# Shaping a nanobody against a Fusobacterium protein

The starting design is a 121-residue nanobody with no reliably predicted position on its target, the dinitrogenase iron-molybdenum cofactor protein from Fusobacterium. Every structure and binding outcome here comes from computation, not measurement.

Target sequence: MNNEILRVGFPTNDEVTVEEHFGHCEKFAVFSIKDGEIVNKEILVAPEHAPGVFPRFIADNNINVVITGGMGQRAIDLIKGNGGEVILGAQGNIEDILKIYLEGELYSKGSACAHHHHDHE

Starting nanobody: EVQLVESGGGLVQPGRSLTLSCAASGFTISDYIMTWYRQAPGKQRELVAFIRGGRIYYADSVKGRFTISRDNAKNSIYLQMNSLRPEDTALYYCAAFKWVPPPALIIKAYWGQGTQVTVSS

Predicted starting complex, target first:
Amino acid sequence: MNNEILRVGFPTNDEVTVEEHFGHCEKFAVFSIKDGEIVNKEILVAPEHAPGVFPRFIADNNINVVITGGMGQRAIDLIKGNGGEVILGAQGNIEDILKIYLEGELYSKGSACAHHHHDHE
Amino acid sequence: EVQLVESGGGLVQPGRSLTLSCAASGFTISDYIMTWYRQAPGKQRELVAFIRGGRIYYADSVKGRFTISRDNAKNSIYLQMNSLRPEDTALYYCAAFKWVPPPALIIKAYWGQGTQVTVSS
Repeated sequence: MNNEILRVGFPTNDEVTVEEHFGHCEKFAVFSIKDGEIVNKEILVAPEHAPGVFPRFIADNNINVVITGGMGQRAIDLIKGNGGEVILGAQGNIEDILKIYLEGELYSKGSACAHHHHDHE
Repeated sequence: EVQLVESGGGLVQPGRSLTLSCAASGFTISDYIMTWYRQAPGKQRELVAFIRGGRIYYADSVKGRFTISRDNAKNSIYLQMNSLRPEDTALYYCAAFKWVPPPALIIKAYWGQGTQVTVSS
């Protein structure tokens, strides 16, 4: 495991469910992950809805991964251009999605260093 | 065509057992995080359990009473529900989750229609 904190952000209006559209939320739920464990949760107030503002907000708050239902391609490009990751297709309860995401990361090719990459080698 | 078809729901008395089945078609379950969710009337849908390879998760509310399993030959998962309580009354859904690799990570999700479990004294 690396030493850095992974910050995973979810657009939300009710702090419980993920919003379908990244740029139309009032809040972000941000989870800090260390060694595959949730070590912090915070709710941030979303910025104003204007071009380029949401991707800048993501970068300014050191959110490494954004998980949402959908996001426009320009926003995806801006977030990835700043070193962030975007995961689309999420719906429902934020904490349930986070658990599934973390399990997927443990078994994906991206997290296989902790579990051996024998399937790819 | 992708389908997840749940079965095995019904009306049971408290303290009894029920086994739910979920048959997948149109994809092979081995590369997916296979899950059971439930939704009680007036409540949000909640994660009950998931299985991927040898890793299993249970929600605290069902741990020790429910058992998830998979049968790759039948392309199916199961939920054995023991010591059922009225609080377990819900529509139970099977779902399958997979990451689609870069450049955009997408949580691909397939959902079944649900099977009703009613636990009534």

Numbering runs sequentially along each chain, not by an antibody scheme. Each variant is built on and compared with the reference, the best design so far.

## 1. Positions 33 and 97

What follows from swapping the binder's I to K at position 33 in CDR1 and F to D at position 97 in CDR3?

Result: The pair is computed to be unfavorable. The binder remains unplaced, so no contacts explain the effect of the added charges.

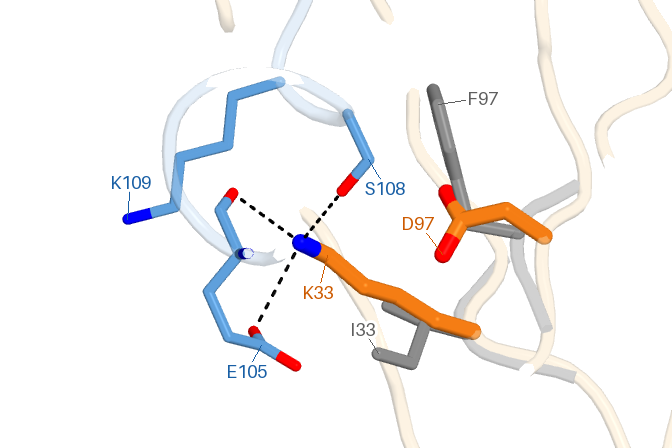
I to K at position 33 and F to D at position 97 (old side chains gray, new orange), with the old binder overlaid on the new pose near target E105, S108 and K109 (blue). Here and below, any dashes link polar atoms that lie close in one sampled model; a bond that most other predictions lack is treated as absent in the text.

## 2. Positions 33 and 50

How does I to V at position 33 fare alongside F to Y at position 50 in CDR2?

Result: Though conservative, these swaps are computed to be unfavorable, and placement stays uncertain.

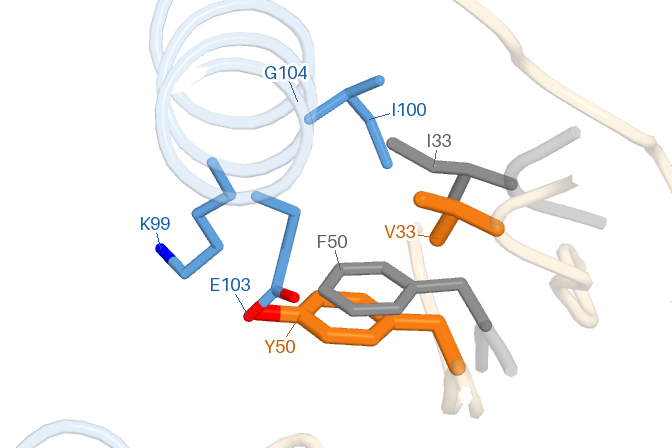
I to V at position 33 and F to Y at position 50, near target K99, I100 and E103.

## 3. Positions 52 and 105

What about R to K at position 52 in CDR2, with L to I at position 105 in CDR3?

Result: The variant is computed to be about neutral, so the start remains the reference. A defined pose does appear, with binder K52 forming a salt bridge to target E105. Binder I105 lies against target E85, I87 and L106 and makes backbone hydrogen bonds with V86 and L88.

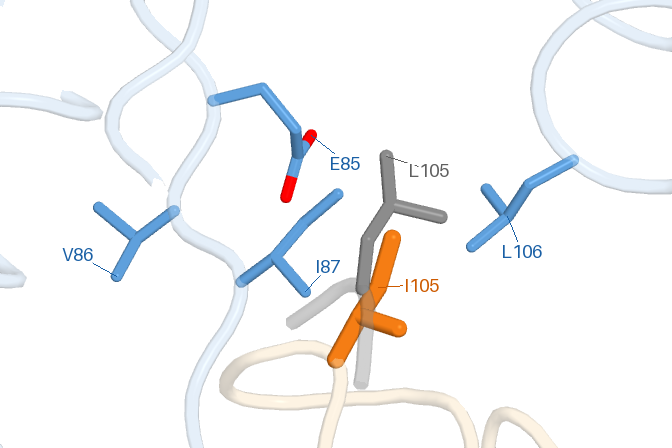
L to I at position 105, near target E85, V86, I87 and L106.

## 4. Position 33

Does I to Y at position 33 help?

Result: The larger, aromatic side chain is computed to be unfavorable, with no dependable pose to show why.

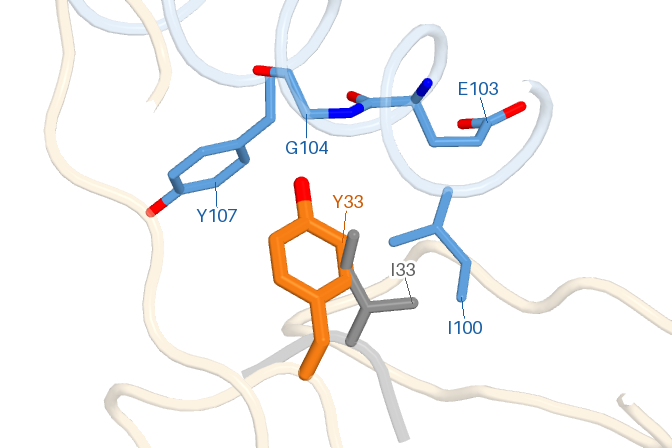
I to Y at position 33, near target I100, E103 and Y107.

## 5. Positions 35 and 103

What comes of T to W at position 35 in CDR1 and P to Q at position 103 in CDR3?

Result: Adding bulk while removing a rigid proline is computed to be unfavorable. The interface is unresolved, and either swap could be responsible.

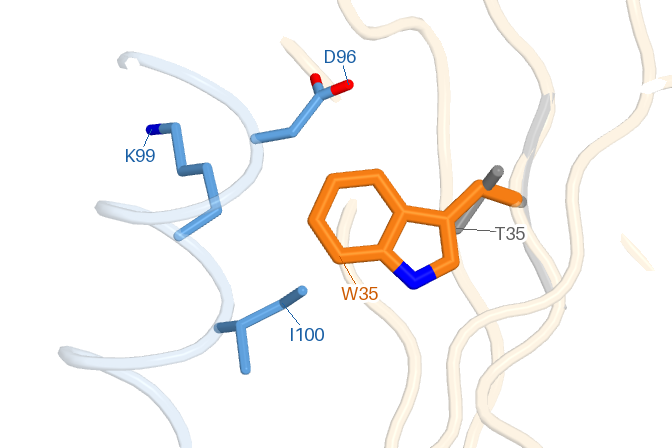
T to W at position 35, with the old binder overlaid on the new pose near target D96, K99 and I100.

## 6. Positions 52 and 99

How does R to K at position 52 do with W to Y at position 99 in CDR3?

Result: This combination is computed to be unfavorable. No clear pose forms, so lysine at 52 does not guarantee one.

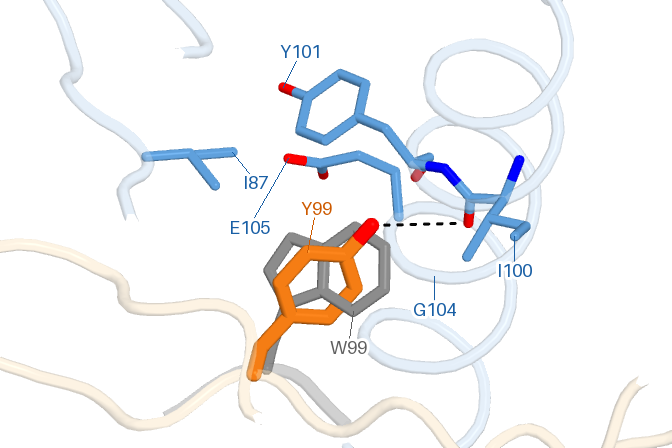
W to Y at position 99, near target I87, I100 and Y101.

## 7. Positions 52 and 55

What happens when CDR2 takes R to F at position 52 and R to S at position 55?

Result: Replacing both positive charges is computed to be unfavorable, and the binder's position is still undetermined.

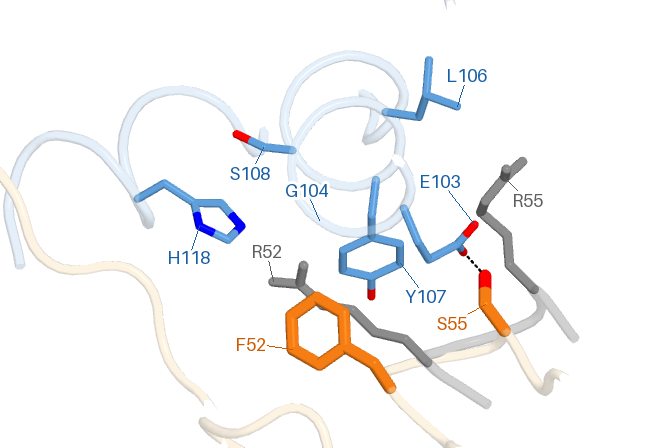
R to F at position 52 and R to S at position 55, near target E103, L106 and Y107.

## 8. Position 55

What does R to I at position 55 do alone?

Result: It is computed to be unfavorable. Arginine's charge or reach may matter here, though there is no trustworthy pose to confirm it.

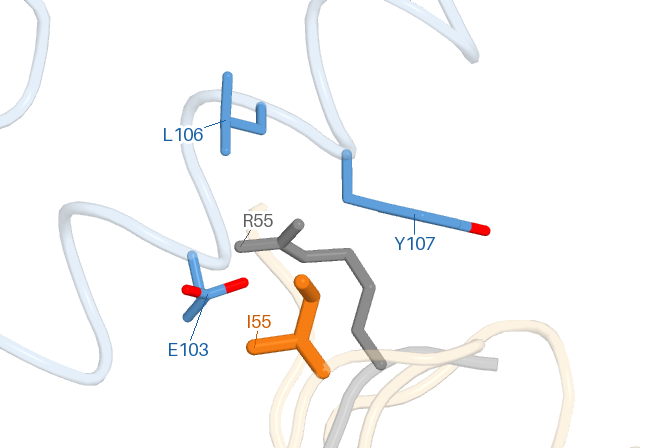
R to I at position 55, near target E103, L106 and Y107.

## 9. Position 52

How does R to H at position 52 fare, where the arginine has no defined partner?

Result: The swap is computed to be favorable and gives the new reference. The binder settles, with its H52 hydrogen bonding to target E103 and resting against E103 and Y107. A compact polar ring probably suits this spot by both bonding and packing.

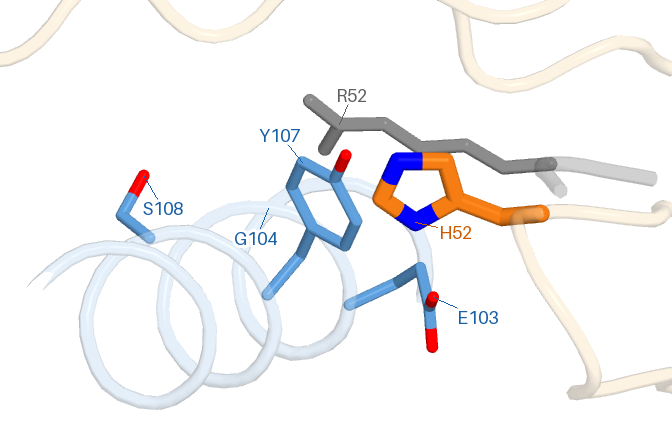
R to H at position 52, near target E103, G104 and Y107.

## 10. Position 50

Binder F50 rests on I100 and E103 of a target helix. What follows from F to R at position 50?

Result: Arginine is computed to be strongly unfavorable, and the defined pose disappears. Despite the nearby glutamate, a charged group is probably a poor cover for the target's nonpolar I100.

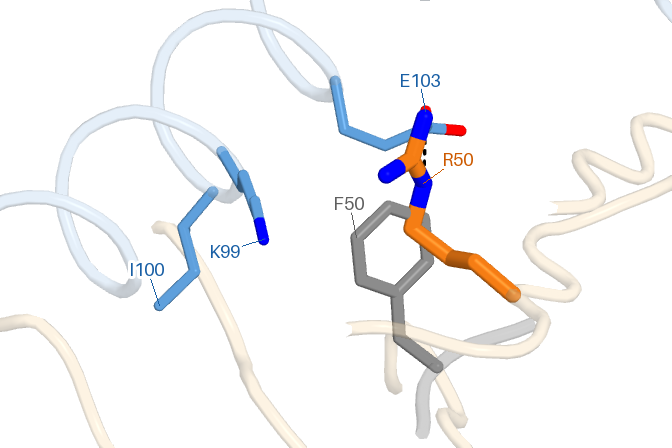
F to R at position 50, near target K99, I100 and E103.

## 11. Position 52

Binder H52 bonds to target E103 and touches Y107. What does H to Q at position 52 do?

Result: This swap is computed to be strongly unfavorable, leaving placement uncertain. Glutamine can also hydrogen bond, which suggests that histidine's shape matters too.

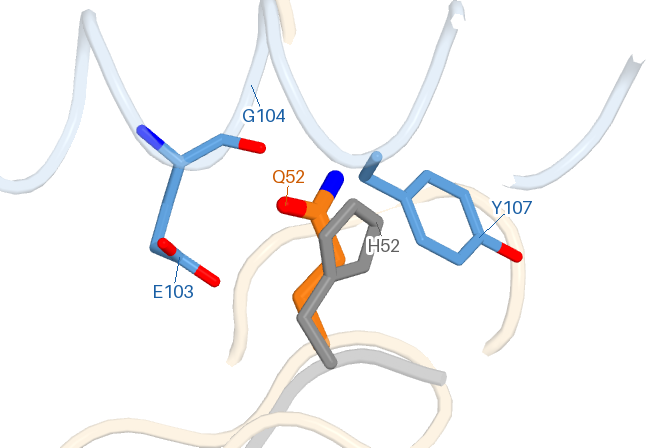
H to Q at position 52, near target E103, G104 and Y107.

## 12. Positions 99 and 105

Binder W99 touches target Y101 and G104, while binder L105 shares a backbone hydrogen bond with target L88. What about W to F at position 99 with L to I at position 105?

Result: Computed to be strongly favorable, the pair joins H52 in the reference. Binder F99 nestles against target I87, I100 and Y101. Binder I105 keeps the backbone bond and adds packing against target E85 and I87. The smaller ring may fit better between helix and strand, and β-branched isoleucine may favor strand pairing, but neither swap is tested alone.

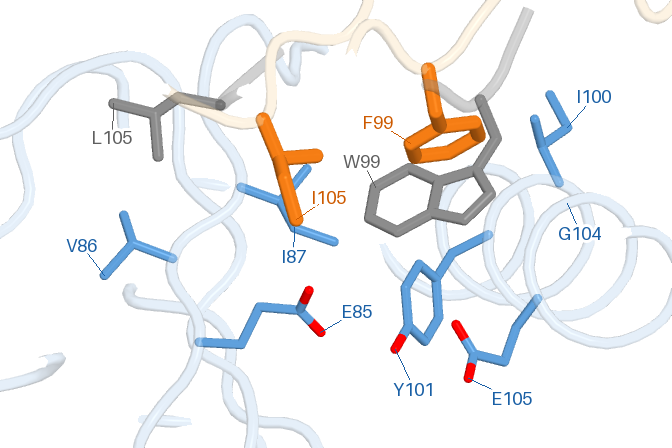
W to F at position 99 and L to I at position 105, near target E85, I87, I100 and Y101.

## 13. Positions 33 and 107

Binder I33 touches target E103. In CDR3, I107 covers target I87, G89 and A90 and bonds backbone to backbone with L88. How do I to V at position 33 and I to V at position 107 fare?

Result: Trimming both side chains is computed to be strongly unfavorable, and no reliable pose survives. Lost packing at either site could be the cause.

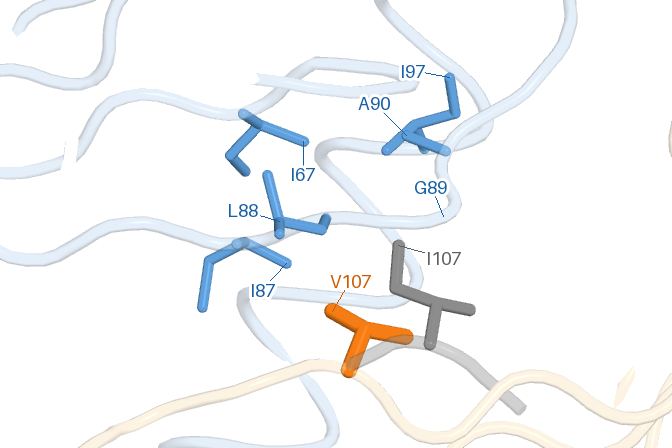
I to V at position 107, near target I87, L88, G89 and A90.

## 14. Position 107

With binder I107 lying along target I87 through A90, what does I to D at position 107 do?

Result: Aspartate is computed to be strongly unfavorable. It only grazes target L88, without the backbone bond, probably because a short, charged side chain cannot cover this nonpolar patch. Elsewhere the binder gains contacts with target I100 and T17 but loses others with K80, K99 and L106.

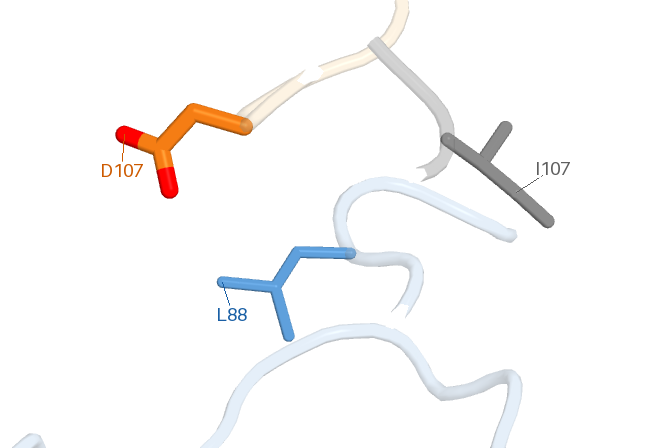
I to D at position 107, with the old binder overlaid on the new pose near target L88.

## 15. Positions 97 and 99

Binder F97 touches target I100, and binder F99 meets target I87, I100 and Y101. What comes of F to Y at position 97 with F to E at position 99?

Result: Together they are computed to be strongly unfavorable. Binder Y97 still reaches target I100, but E99 finds no lasting partner, and binder I107 loses target G89 and A90. Placing charge at a hydrophobic patch is the likelier cause, though it is not isolated.

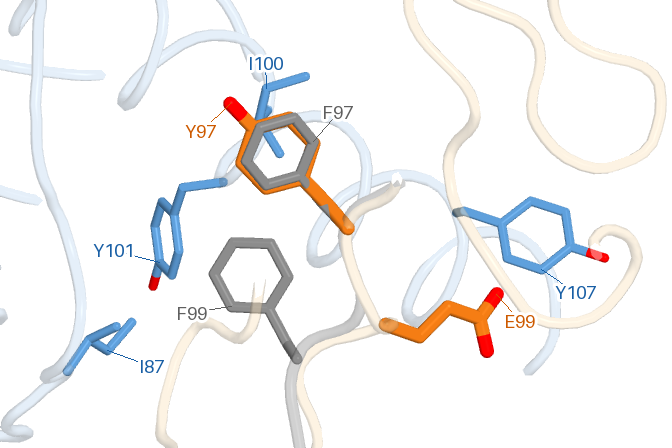
F to Y at position 97 and F to E at position 99, near target I87, I100 and Y101.

## 16. Positions 97 and 103

Binder F97 leans on target I100, and the backbone of binder P103 hydrogen bonds to target K80. What about F to L at position 97 with P to R at position 103?

Result: The variant is computed to be unfavorable. Binder R103 keeps the backbone bond and adds a salt bridge to target D77, while binder L97 makes no consistent contact. Losing the aromatic ring or proline's rigidity may outweigh both that bridge and new packing elsewhere on target I100 and T17.

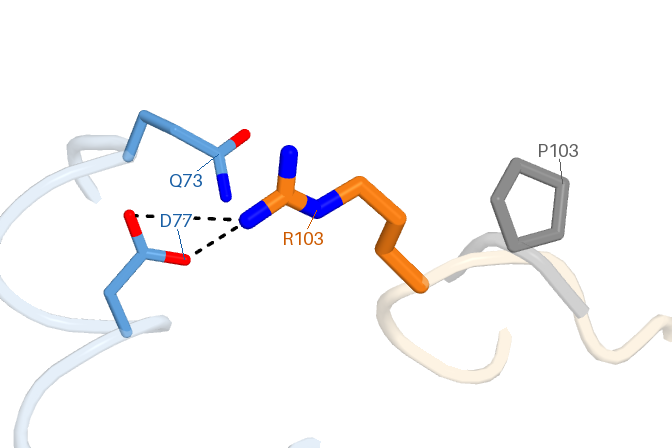
P to R at position 103, near target Q73 and D77.

## 17. Positions 50 and 102

Binder F50 now touches target K99 and E103, while P102 in CDR3 has no regular partner. How do F to L at position 50 and P to G at position 102 fare?

Result: Both swaps enter the reference, as the pair is computed to be strongly favorable. Binder L50 sits against target I100 and E103, and binder G102 has no lasting contact. Binder I33 and H52 lose their packing on target E103, and H52 also loses a hydrogen bond to it. Leucine may fit the helix better, or glycine may relax the loop; the contacts do not decide.

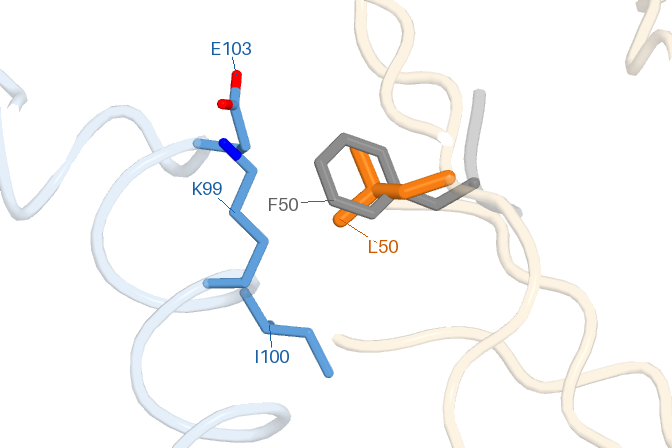
F to L at position 50, near target K99, I100 and E103.

## What this target wants from a binder

Variant 17 is the best overall, computed to be strongly favorable against the start, with a confidently predicted interface. Its swaps leave it with L50, H52, F99, G102 and I105.

Final nanobody: EVQLVESGGGLVQPGRSLTLSCAASGFTISDYIMTWYRQAPGKQRELVALIHGGRIYYADSVKGRFTISRDNAKNSIYLQMNSLRPEDTALYYCAAFKFVPGPAIIIKAYWGQGTQVTVSS

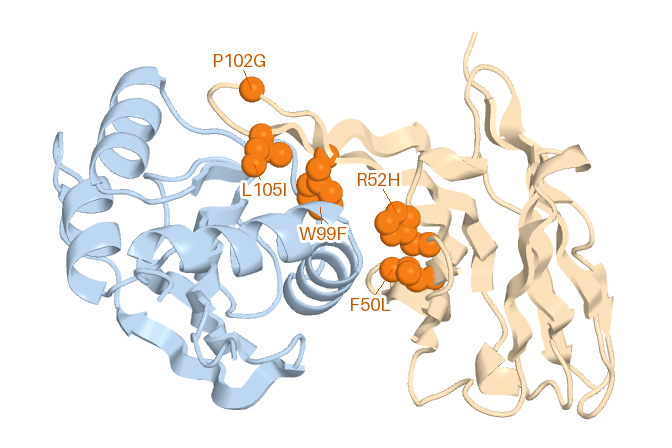
The final complex, with the target pale blue, the binder pale orange and side chains that differ from the start as orange spheres.

The predictions favor a CDR3 that pairs with the target's strand. Binder I105 and I107 supply backbone hydrogen bonds, together reaching target V86 and L88, while their branched nonpolar side chains cover I87. Phenylalanine at binder position 99 links that strand to target I100 and Y101.

On the helix, they favor hydrophobic cover for target I100, provided by binder I33, Y37, L50 and F97. Polar partners serve target E103: binder H52 hydrogen bonds to its backbone, and binder R55 forms a salt bridge with it.

They disfavor charge at binder positions 50 and 107, and probably 99, along with tyrosine at 33, glutamine at 52, isoleucine at 55, and shortening I33 and I107 together.